Editing a nanobody against a GNAT family N-acetyltransferase

The target was a GNAT family N-acetyltransferase: MNFSSFPKIKTERLLLRKIEESDAPVILYLRSDETINQFIERPENRKTKTLEQALQFITDINQDFENNKSVTWGIVYNNQPELIGTICFWNFSDNHTIAEVGYGLSPEFQNKGIMTEVLQRIIDFGFNELKLAKIEAFTHTKNENSRKLLEKCGLQFIQDRKDDDNDSNVIYEILN

The starting nanobody, numbered sequentially rather than by an antibody scheme, was: EVQLVESGGGLVQAGGSLRLSCVASGITGGLNRAAWYRQPPGNERDWVATIVYEFTHYADSVKGRFTVSRDNAKNTLYLQMNSLEPEDTATYYCWDNVHRIWGQGTLVTVSS

Backbone model:
């Protein structure tokens, strides 16, 4: 990746922007709520349970961007200040042609087509701007909403490949 | 129709206190995700404080002096402002993220 500034992205209704310290309460909510995180397991050193940990998470993702390790966007409605969700590319291959996509959306904003709109736009960005050859997604096999979203956006389930780190995950991919 | 109405602004001497209120009408779920912003004369709107359910966070310039809270029974968001300084002079706005609406603002003037 070679950006002179953080790559802001617009869709019809939404702005994908850099996450800032004022977002920390929303980041804490998104990463600590038991219902939102029911299908996500994190090691203790990556859990976000306090506001201070949320602020550290924001620092870490901004540092990872500067180090070409990931790019993490906050999702907001156009001309509105507060995050409603996040989406990222991370876990890039050594030659930066494969990336993993991760995302989350506050329950208050679900079932409005928001993550479909965002994920489609991010896939386009990954292929056309980042020149990715493949985008992968890992999700819990029982997370039906996430699996339906991935399929709707054109990612295909890879039945014969397993996540070595979590037997409960399934893998989806989309090729450029 | 959802509306937010701020009140409690006015003229206060430096070192004084004010309590701002933001009353929501047309809401059925309370003010669970809300914030205070302020716009100093001739400047952009700046973030002051946020409440997301039980979580709160404050701009560095107001930490220790301002407290955000809410009363779900009254659909009201509060900003308790203590130890006011002339630099706190601004129009203060309430924001409700769930319903994506701003209030009209209440002016706070802090004199020396």
């Amino acid at each position: 990746m070679n950006f002179s500034s953080f790559p802001k992205i617009k869709t019809e209704r939404l702005l994908l922007r850099k996450i800032e310290e004022s977002d920390a309460p929303v980041i804490l909510y998104l990463r600590s709520d038991e219902t939102i995180n029911q299908f996500i397991e994190r090691p203790e050193n990556r859990k976000t349970k306090t506001l201070e940990q949320a602020l550290q998470f924001i620092t870490d993702i901004n540092q990872d961007f500067e180090n070409n390790k990931s790019v993490t966007w906050g999702i907001v409605y156009n001309n509105q200040p507060e995050l409603i969700g996040t989406i990222c590319f991370w876990n890039f291959s050594d030659n930066h042609t494969i990336a993993e996509v991760g995302y989350g959306l506050s329950p208050e904003f679900q079932n409005k087509g928001i993550m479909t709109e965002v994920l489609q736009r991010i896939i386009d960005f990954g292929f056309n701007e980042l020149k990715l050859a493949k985008i992968e997604a890992f999700t819990h096999t029982k997370n039906e909403n996430s699996r339906k979203l991935l399929e709707k956006c054109g990612l295909q389930f890879i039945q014969d490949r397993k996540d070595d780190d979590n037997d409960s995950n399934v893998i989806y991919e989309i090729l450029n | 129709e959802v509306q937010l109405v701020e009140s409690g602004g006015g003229l206060v001497q430096a070192g004084g206190s004010l309590r701002l209120s933001c009353v929501a009408s047309g809401i059925t779920g309370g003010l669970n995700r809300a914030a205070w912003y302020r716009q100093p004369p001739g400047n952009e709107r700046d973030w002051v404080a946020t409440i997301v359910y039980e979580f709160t966070h404050y701009a560095d310039s107001v930490k220790g002096r301002f407290t955000v809270s809410r009363d779900n029974a009254k659909n009201t968001l509060y900003l308790q402002m203590n130890s006011l300084e002339p630099e706190d002079t601004a129009t203060y706005y309430c924001w409700d993220n769930v319903h994506r609406i701003w209030g009209q603002g209440t002016l706070v003037t802090v004199s020396s």

All structures and outcomes here were computed rather than measured, so real binding may differ.

The first mutant, V98R in the nanobody's CDR3, was predicted to bind much more weakly than the start. V98 had only grazed target E108 and F109, and with arginine the complex could not be modelled reliably. A nearby glutamate might seem to invite a positive charge, but the long side chain may not have fitted.

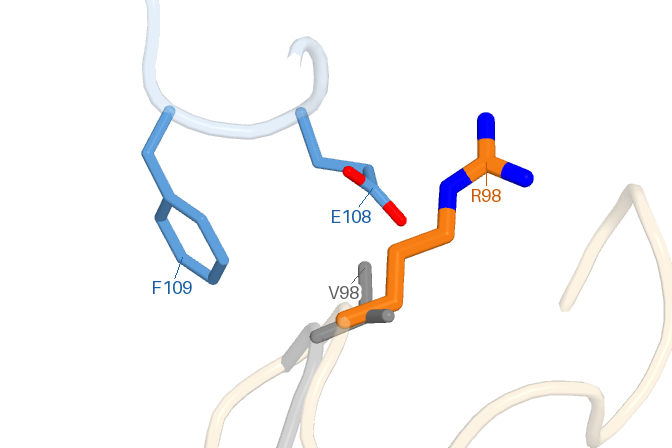
V98R beside target E108 and F109, with the old side chain in gray, the new one in orange and target residues in blue. Throughout, dashed lines are the polar contacts of just the one model drawn; the text goes by what most predictions agree on, which may be fewer bonds.

V52W in CDR2 was expected to reduce affinity greatly. Valine had nestled against P25, V26 and Y29 on a target helix, whereas the mutant had no dependable binding mode. Tryptophan was probably too bulky for that space.

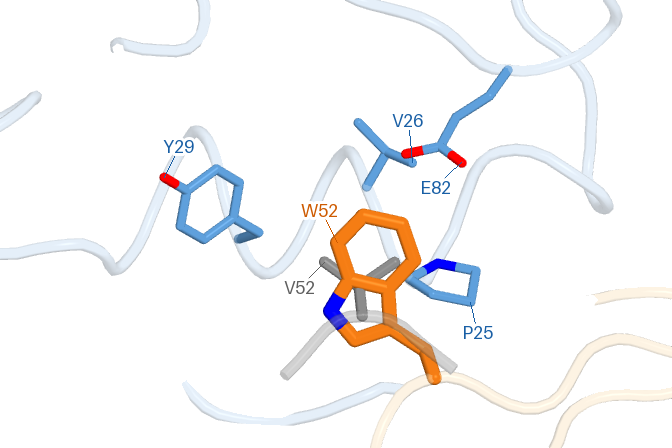
V52W with target P25, V26, Y29 and E82.

With F55M in CDR2 and R100M in CDR3, predicted binding was sharply reduced. F55 had rested against target P25, L28 and Y29, and R100 against target Y77 and Q80. No convincing complex emerged, so the loss of the ring could not be separated from the loss of the charge.

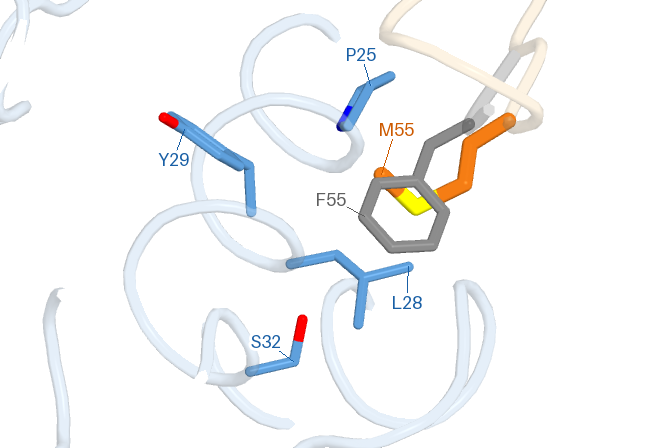
F55M with target P25, L28, Y29 and S32.

V98I in CDR3 was expected to enhance affinity, and this mutant replaced the start as the working design. Where valine had hardly reached the target, isoleucine lay against E108. Its extra carbon plausibly closed a small gap beside the nonpolar stem of that glutamate.

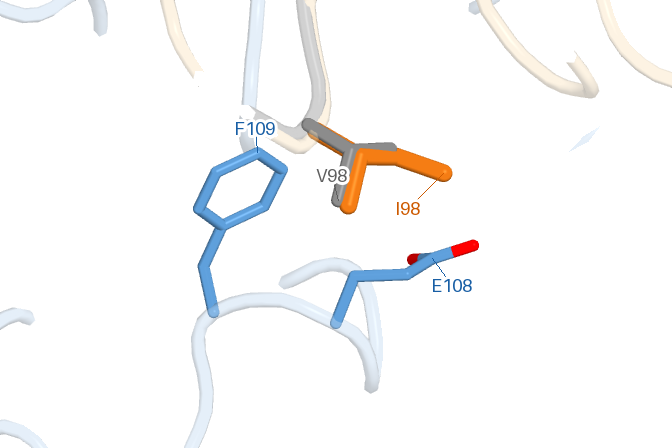
V98I with target E108 and F109.

Combining T50Y in CDR2 with R100Y in CDR3 greatly reduced predicted binding. Position 50 traded target P25 for V26, P81 and E82, while position 100 kept target Y77 but lost its contact and hydrogen bond with Q80. Nanobody V52, H57 and W95 also lost contact with target V26, L55 and P81, respectively. That suggested a shifted fit, though neither edit could be blamed alone.

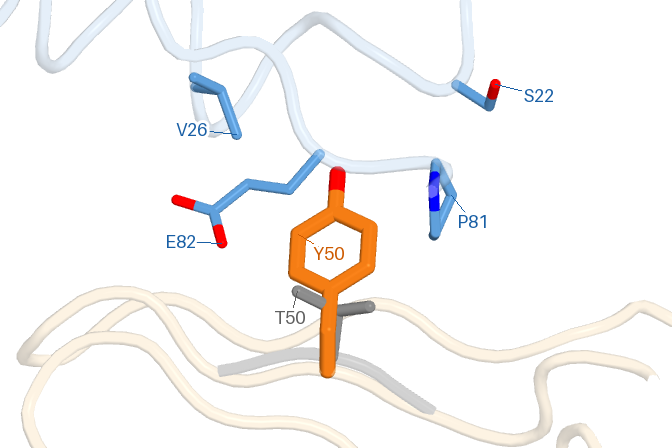
T50Y with target S22, V26, P81 and E82, the old nanobody superimposed on the new pose.

The CDR2 mutant T56A was predicted to bind more weakly. Both residues only skimmed target P25 and L51, so the contacts did not explain the drop. The branched threonine may have helped maintain the local backbone shape.

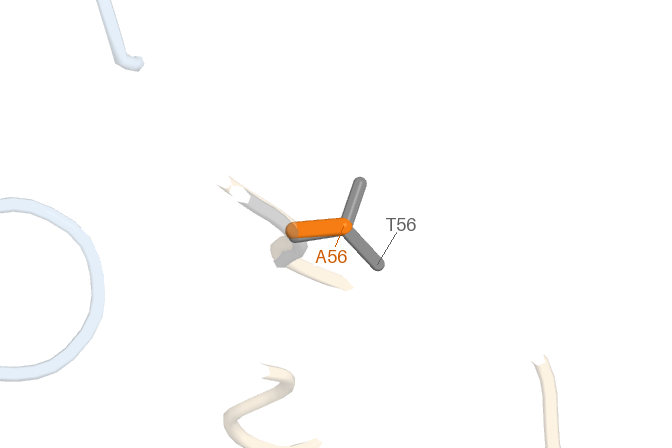
T56A, with no target residue near enough to draw.

For F55Y in CDR2, predicted binding was strongly reduced. The ring stayed against target L28 and Y29 but lost P25. The added hydroxyl may have been hard to accommodate on this largely hydrophobic patch.

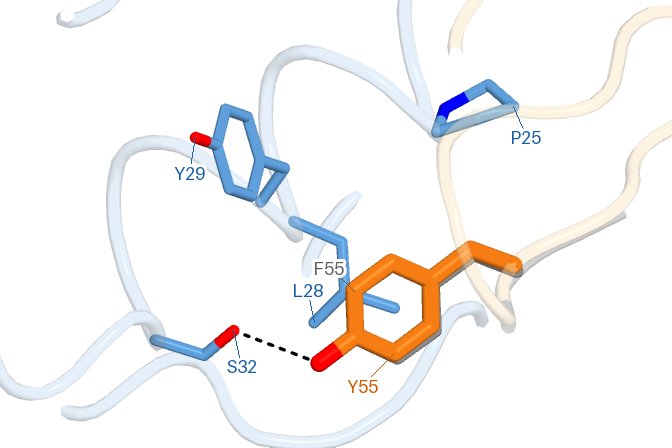
F55Y with target P25, L28, Y29 and S32.

V52Y in CDR2 together with R100S in CDR3 was expected to reduce affinity severely. No reliable complex remained to show what replaced the contacts of V52 with target P25, V26 and Y29, or those of R100 with target Y77 and Q80. Crowding at 52 would agree with V52W, but shortening the arginine could also have mattered.

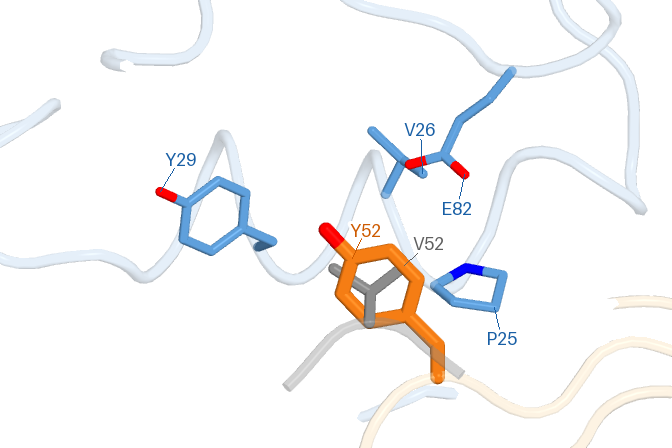
V52Y with target P25, V26, Y29 and E82.

A34V in CDR1 improved predicted binding and joined V98I in the working design. Neither residue made lasting contact with the target. Elsewhere, nanobody Y53 settled against target E108, F55 lost target P25, and framework D60 came near the like-charged target E21. These mixed changes offered no clear explanation, though valine may have adjusted the nanobody's internal packing.

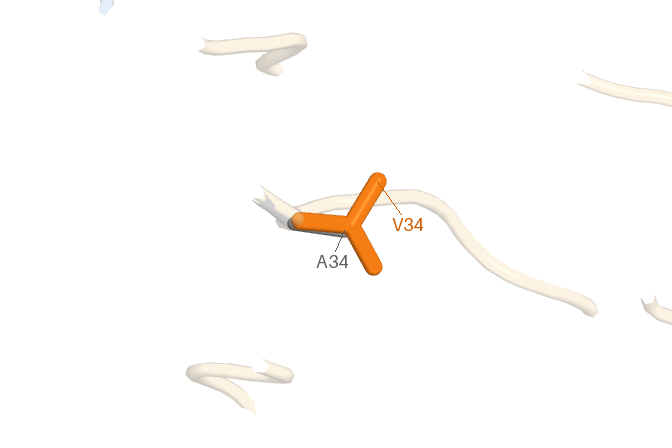
A34V, with no target residue near enough to draw.

The mutant carrying R33W in CDR1 and H57G in CDR2 was predicted to bind more tightly, and both edits entered the working design. R33 had formed salt bridges with target E82 and E108 and hydrogen bonds to S106 and the L83 backbone. Tryptophan instead spread across target V26, Y29, S106, E108 and F109 and hydrogen bonded to E82. H57 had leaned on target P25, L51 and L55, while glycine only brushed the first two.

Nanobody Y37 and T50 also gained hydrogen bonds to target E82 as N97 lost its own, W47 reached target P25, and V52 lost target V26. A broad ring with a hydrogen bond donor plausibly suited this partly hydrophobic, partly acidic surface, and glycine may have allowed a closer approach, but the gain belonged to the pair.

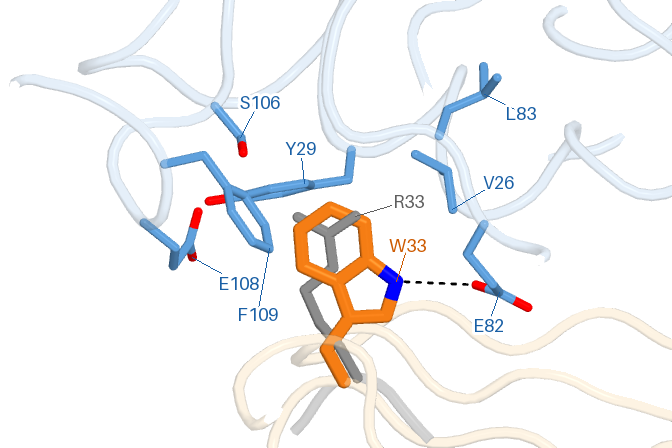
R33W with target V26, Y29, E82, L83, S106, E108 and F109.

Y53F in CDR2 left predicted binding essentially unchanged and was not kept. Phenylalanine still lay against target Y29 and E108, although the hydrogen bond to E108 disappeared, as did nanobody W33's contact with that residue. The hydroxyl apparently added little, perhaps because water could satisfy the glutamate equally well.

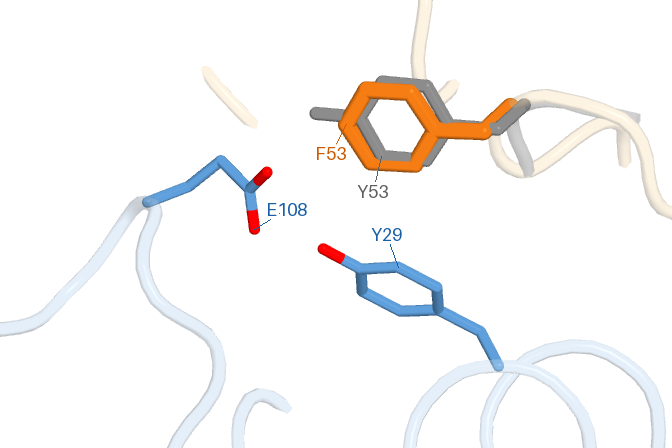
Y53F with target Y29 and E108.

I98L in CDR3 was expected to make little difference to affinity, so isoleucine stayed. Leucine retained target E108 and added F109, while nanobody W33 lost target E108. The two equally sized aliphatic side chains seemed to fill the space comparably.

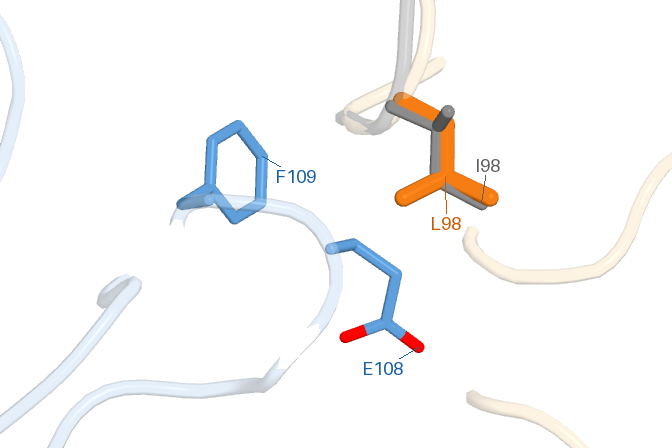
I98L with target E108 and F109.

With G57Q in CDR2, the nanobody was predicted to bind far more weakly. Glutamine made fuller contact with target P25 and L51, and nanobody V52 regained target V26. However, W33 lost its hydrogen bond to target E82, and W47 lost target P25. A long side chain here may have disturbed the fit that had arisen with W33 and G57.

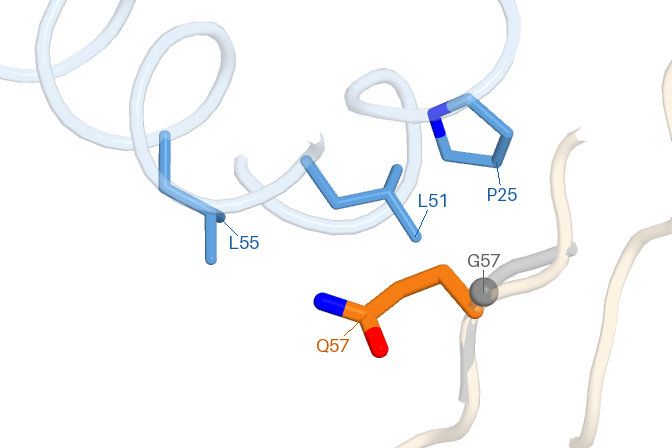
G57Q with target P25, L51 and L55.

Pairing Y53F in CDR2 with I98F in CDR3 reduced predicted binding substantially. F53 kept target Y29 and E108 without the hydrogen bond, F98 met target E108 and F109, and nanobody W33 lost target E108. Since Y53F alone had been neutral, I98F or the combination was the likely cause. The contacts resembled those of the tolerated I98L and did not explain the drop, but a rigid ring may have been too large.

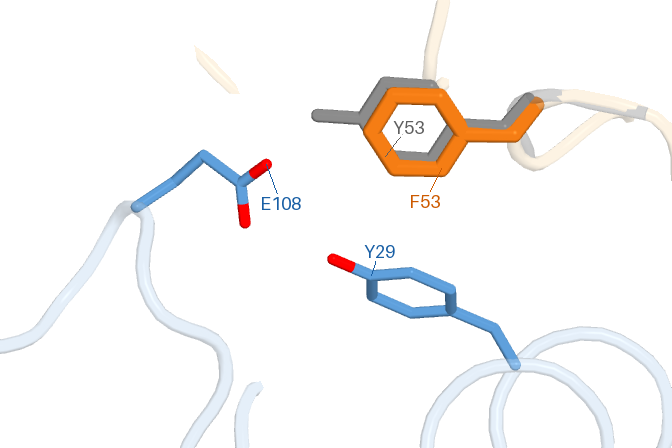
Y53F with target Y29 and E108.

W33L in CDR1 was expected to reduce affinity markedly. Of the target surface that tryptophan had covered, leucine reached only E108, and the hydrogen bond to E82 was gone. Nanobody T50 and R100 lost their hydrogen bonds to target E82 and Q80, and F55 lost target Y29. V52 regained target V26 and N97 bonded to the target L83 backbone, apparently without compensating. Hydrophobicity alone seemed insufficient at 33.

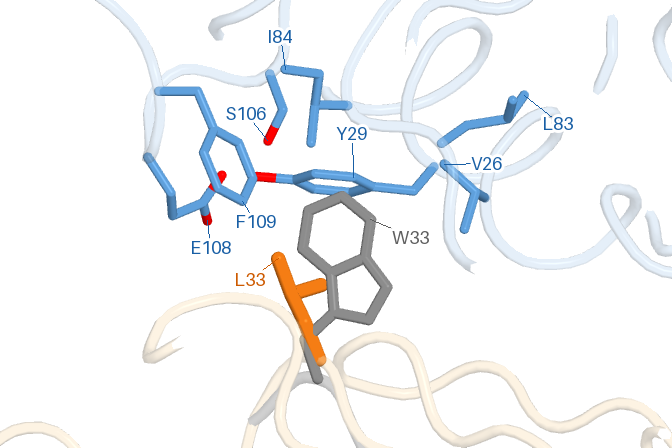
W33L with target V26, Y29, L83, I84, S106, E108 and F109.

For W33M in CDR1 plus V52I in CDR2, predicted binding was greatly reduced. Methionine touched only target E108, while isoleucine covered target P25 and Y29 and added V26. Once more, nanobody F55 lost target Y29, R100 lost its hydrogen bond to target Q80, and N97 gained one to the target L83 backbone. The resemblance to W33L pointed toward the missing tryptophan, although neither edit was tested alone.

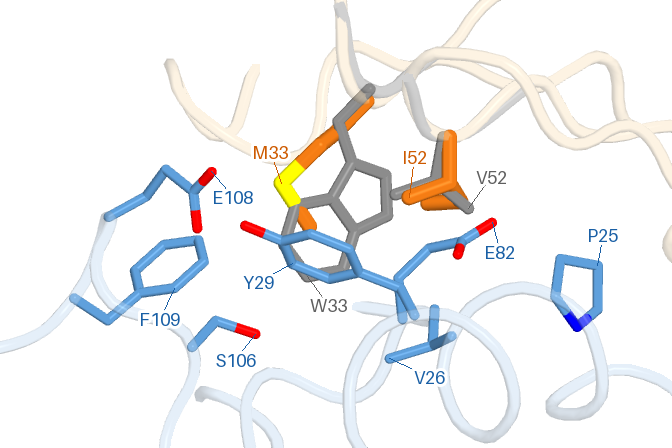
W33M and V52I with target P25, V26, Y29, E82, S106, E108 and F109.

The CDR2 mutant Y53W was predicted to bind about as tightly as the working design and was not adopted. Tyrosine had lain against target Y29 and E108 and hydrogen bonded to E108. Tryptophan lay against Y29 and hydrogen bonded to both. As with Y53F, an aromatic ring beside target Y29 seemed to suffice.

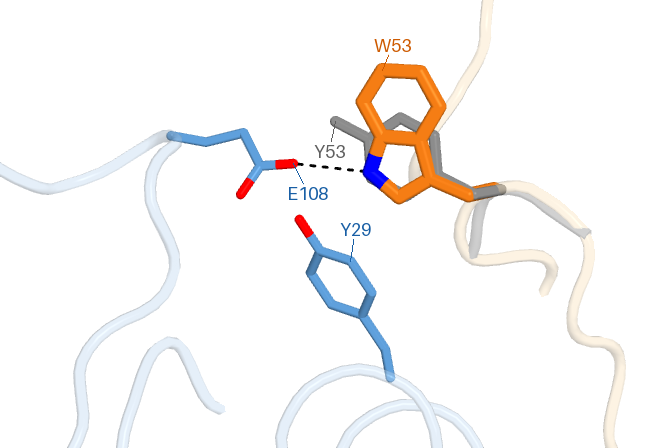
Y53W with target Y29 and E108.

The best design overall carried R33W, A34V, H57G and V98I, had a confidently modelled interface, and was predicted to bind much more tightly than the start: EVQLVESGGGLVQAGGSLRLSCVASGITGGLNWVAWYRQPPGNERDWVATIVYEFTGYADSVKGRFTVSRDNAKNTLYLQMNSLEPEDTATYYCWDNIHRIWGQGTLVTVSS

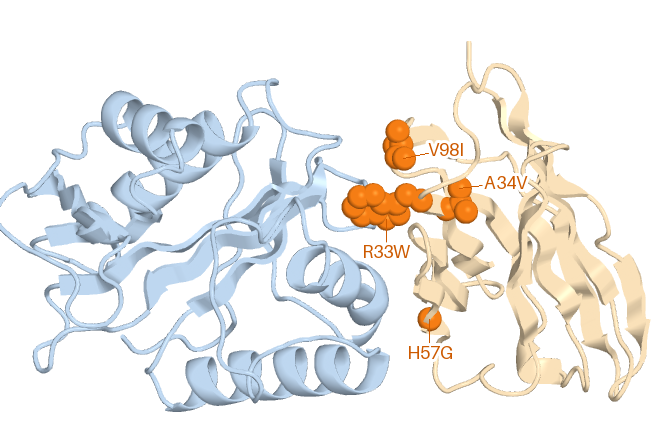
The whole final complex, with the target in pale blue, the nanobody in pale orange and the side chains that differ from the start as orange spheres.

Against this target, the predictions favored covering its P25 to Y29 helix surface and its E108 and F109 loop while offering hydrogen bonds to its E82. Nanobody W33, paired with glycine at 57, served all three roles, with Y37 and T50 also bonding to that glutamate. Along the helix, the favored nanobody residues were a compact valine at 52, phenylalanine at 55 and any of the tested aromatics at 53. Isoleucine or leucine suited 98, and valine at 34 and threonine at 56 seemed to help indirectly. Nanobody W95, R100 and W102 covered the target's Y77 and Q80 to E82 patch, though their individual contributions were never isolated.

The predictions argued against leucine or methionine at 33, tyrosine at 55, glutamine at 57, large rings at 52, and arginine or probably phenylalanine at 98. Every mutant replacing T50 or R100 also fared poorly, always alongside another edit, so keeping both was the cautious choice.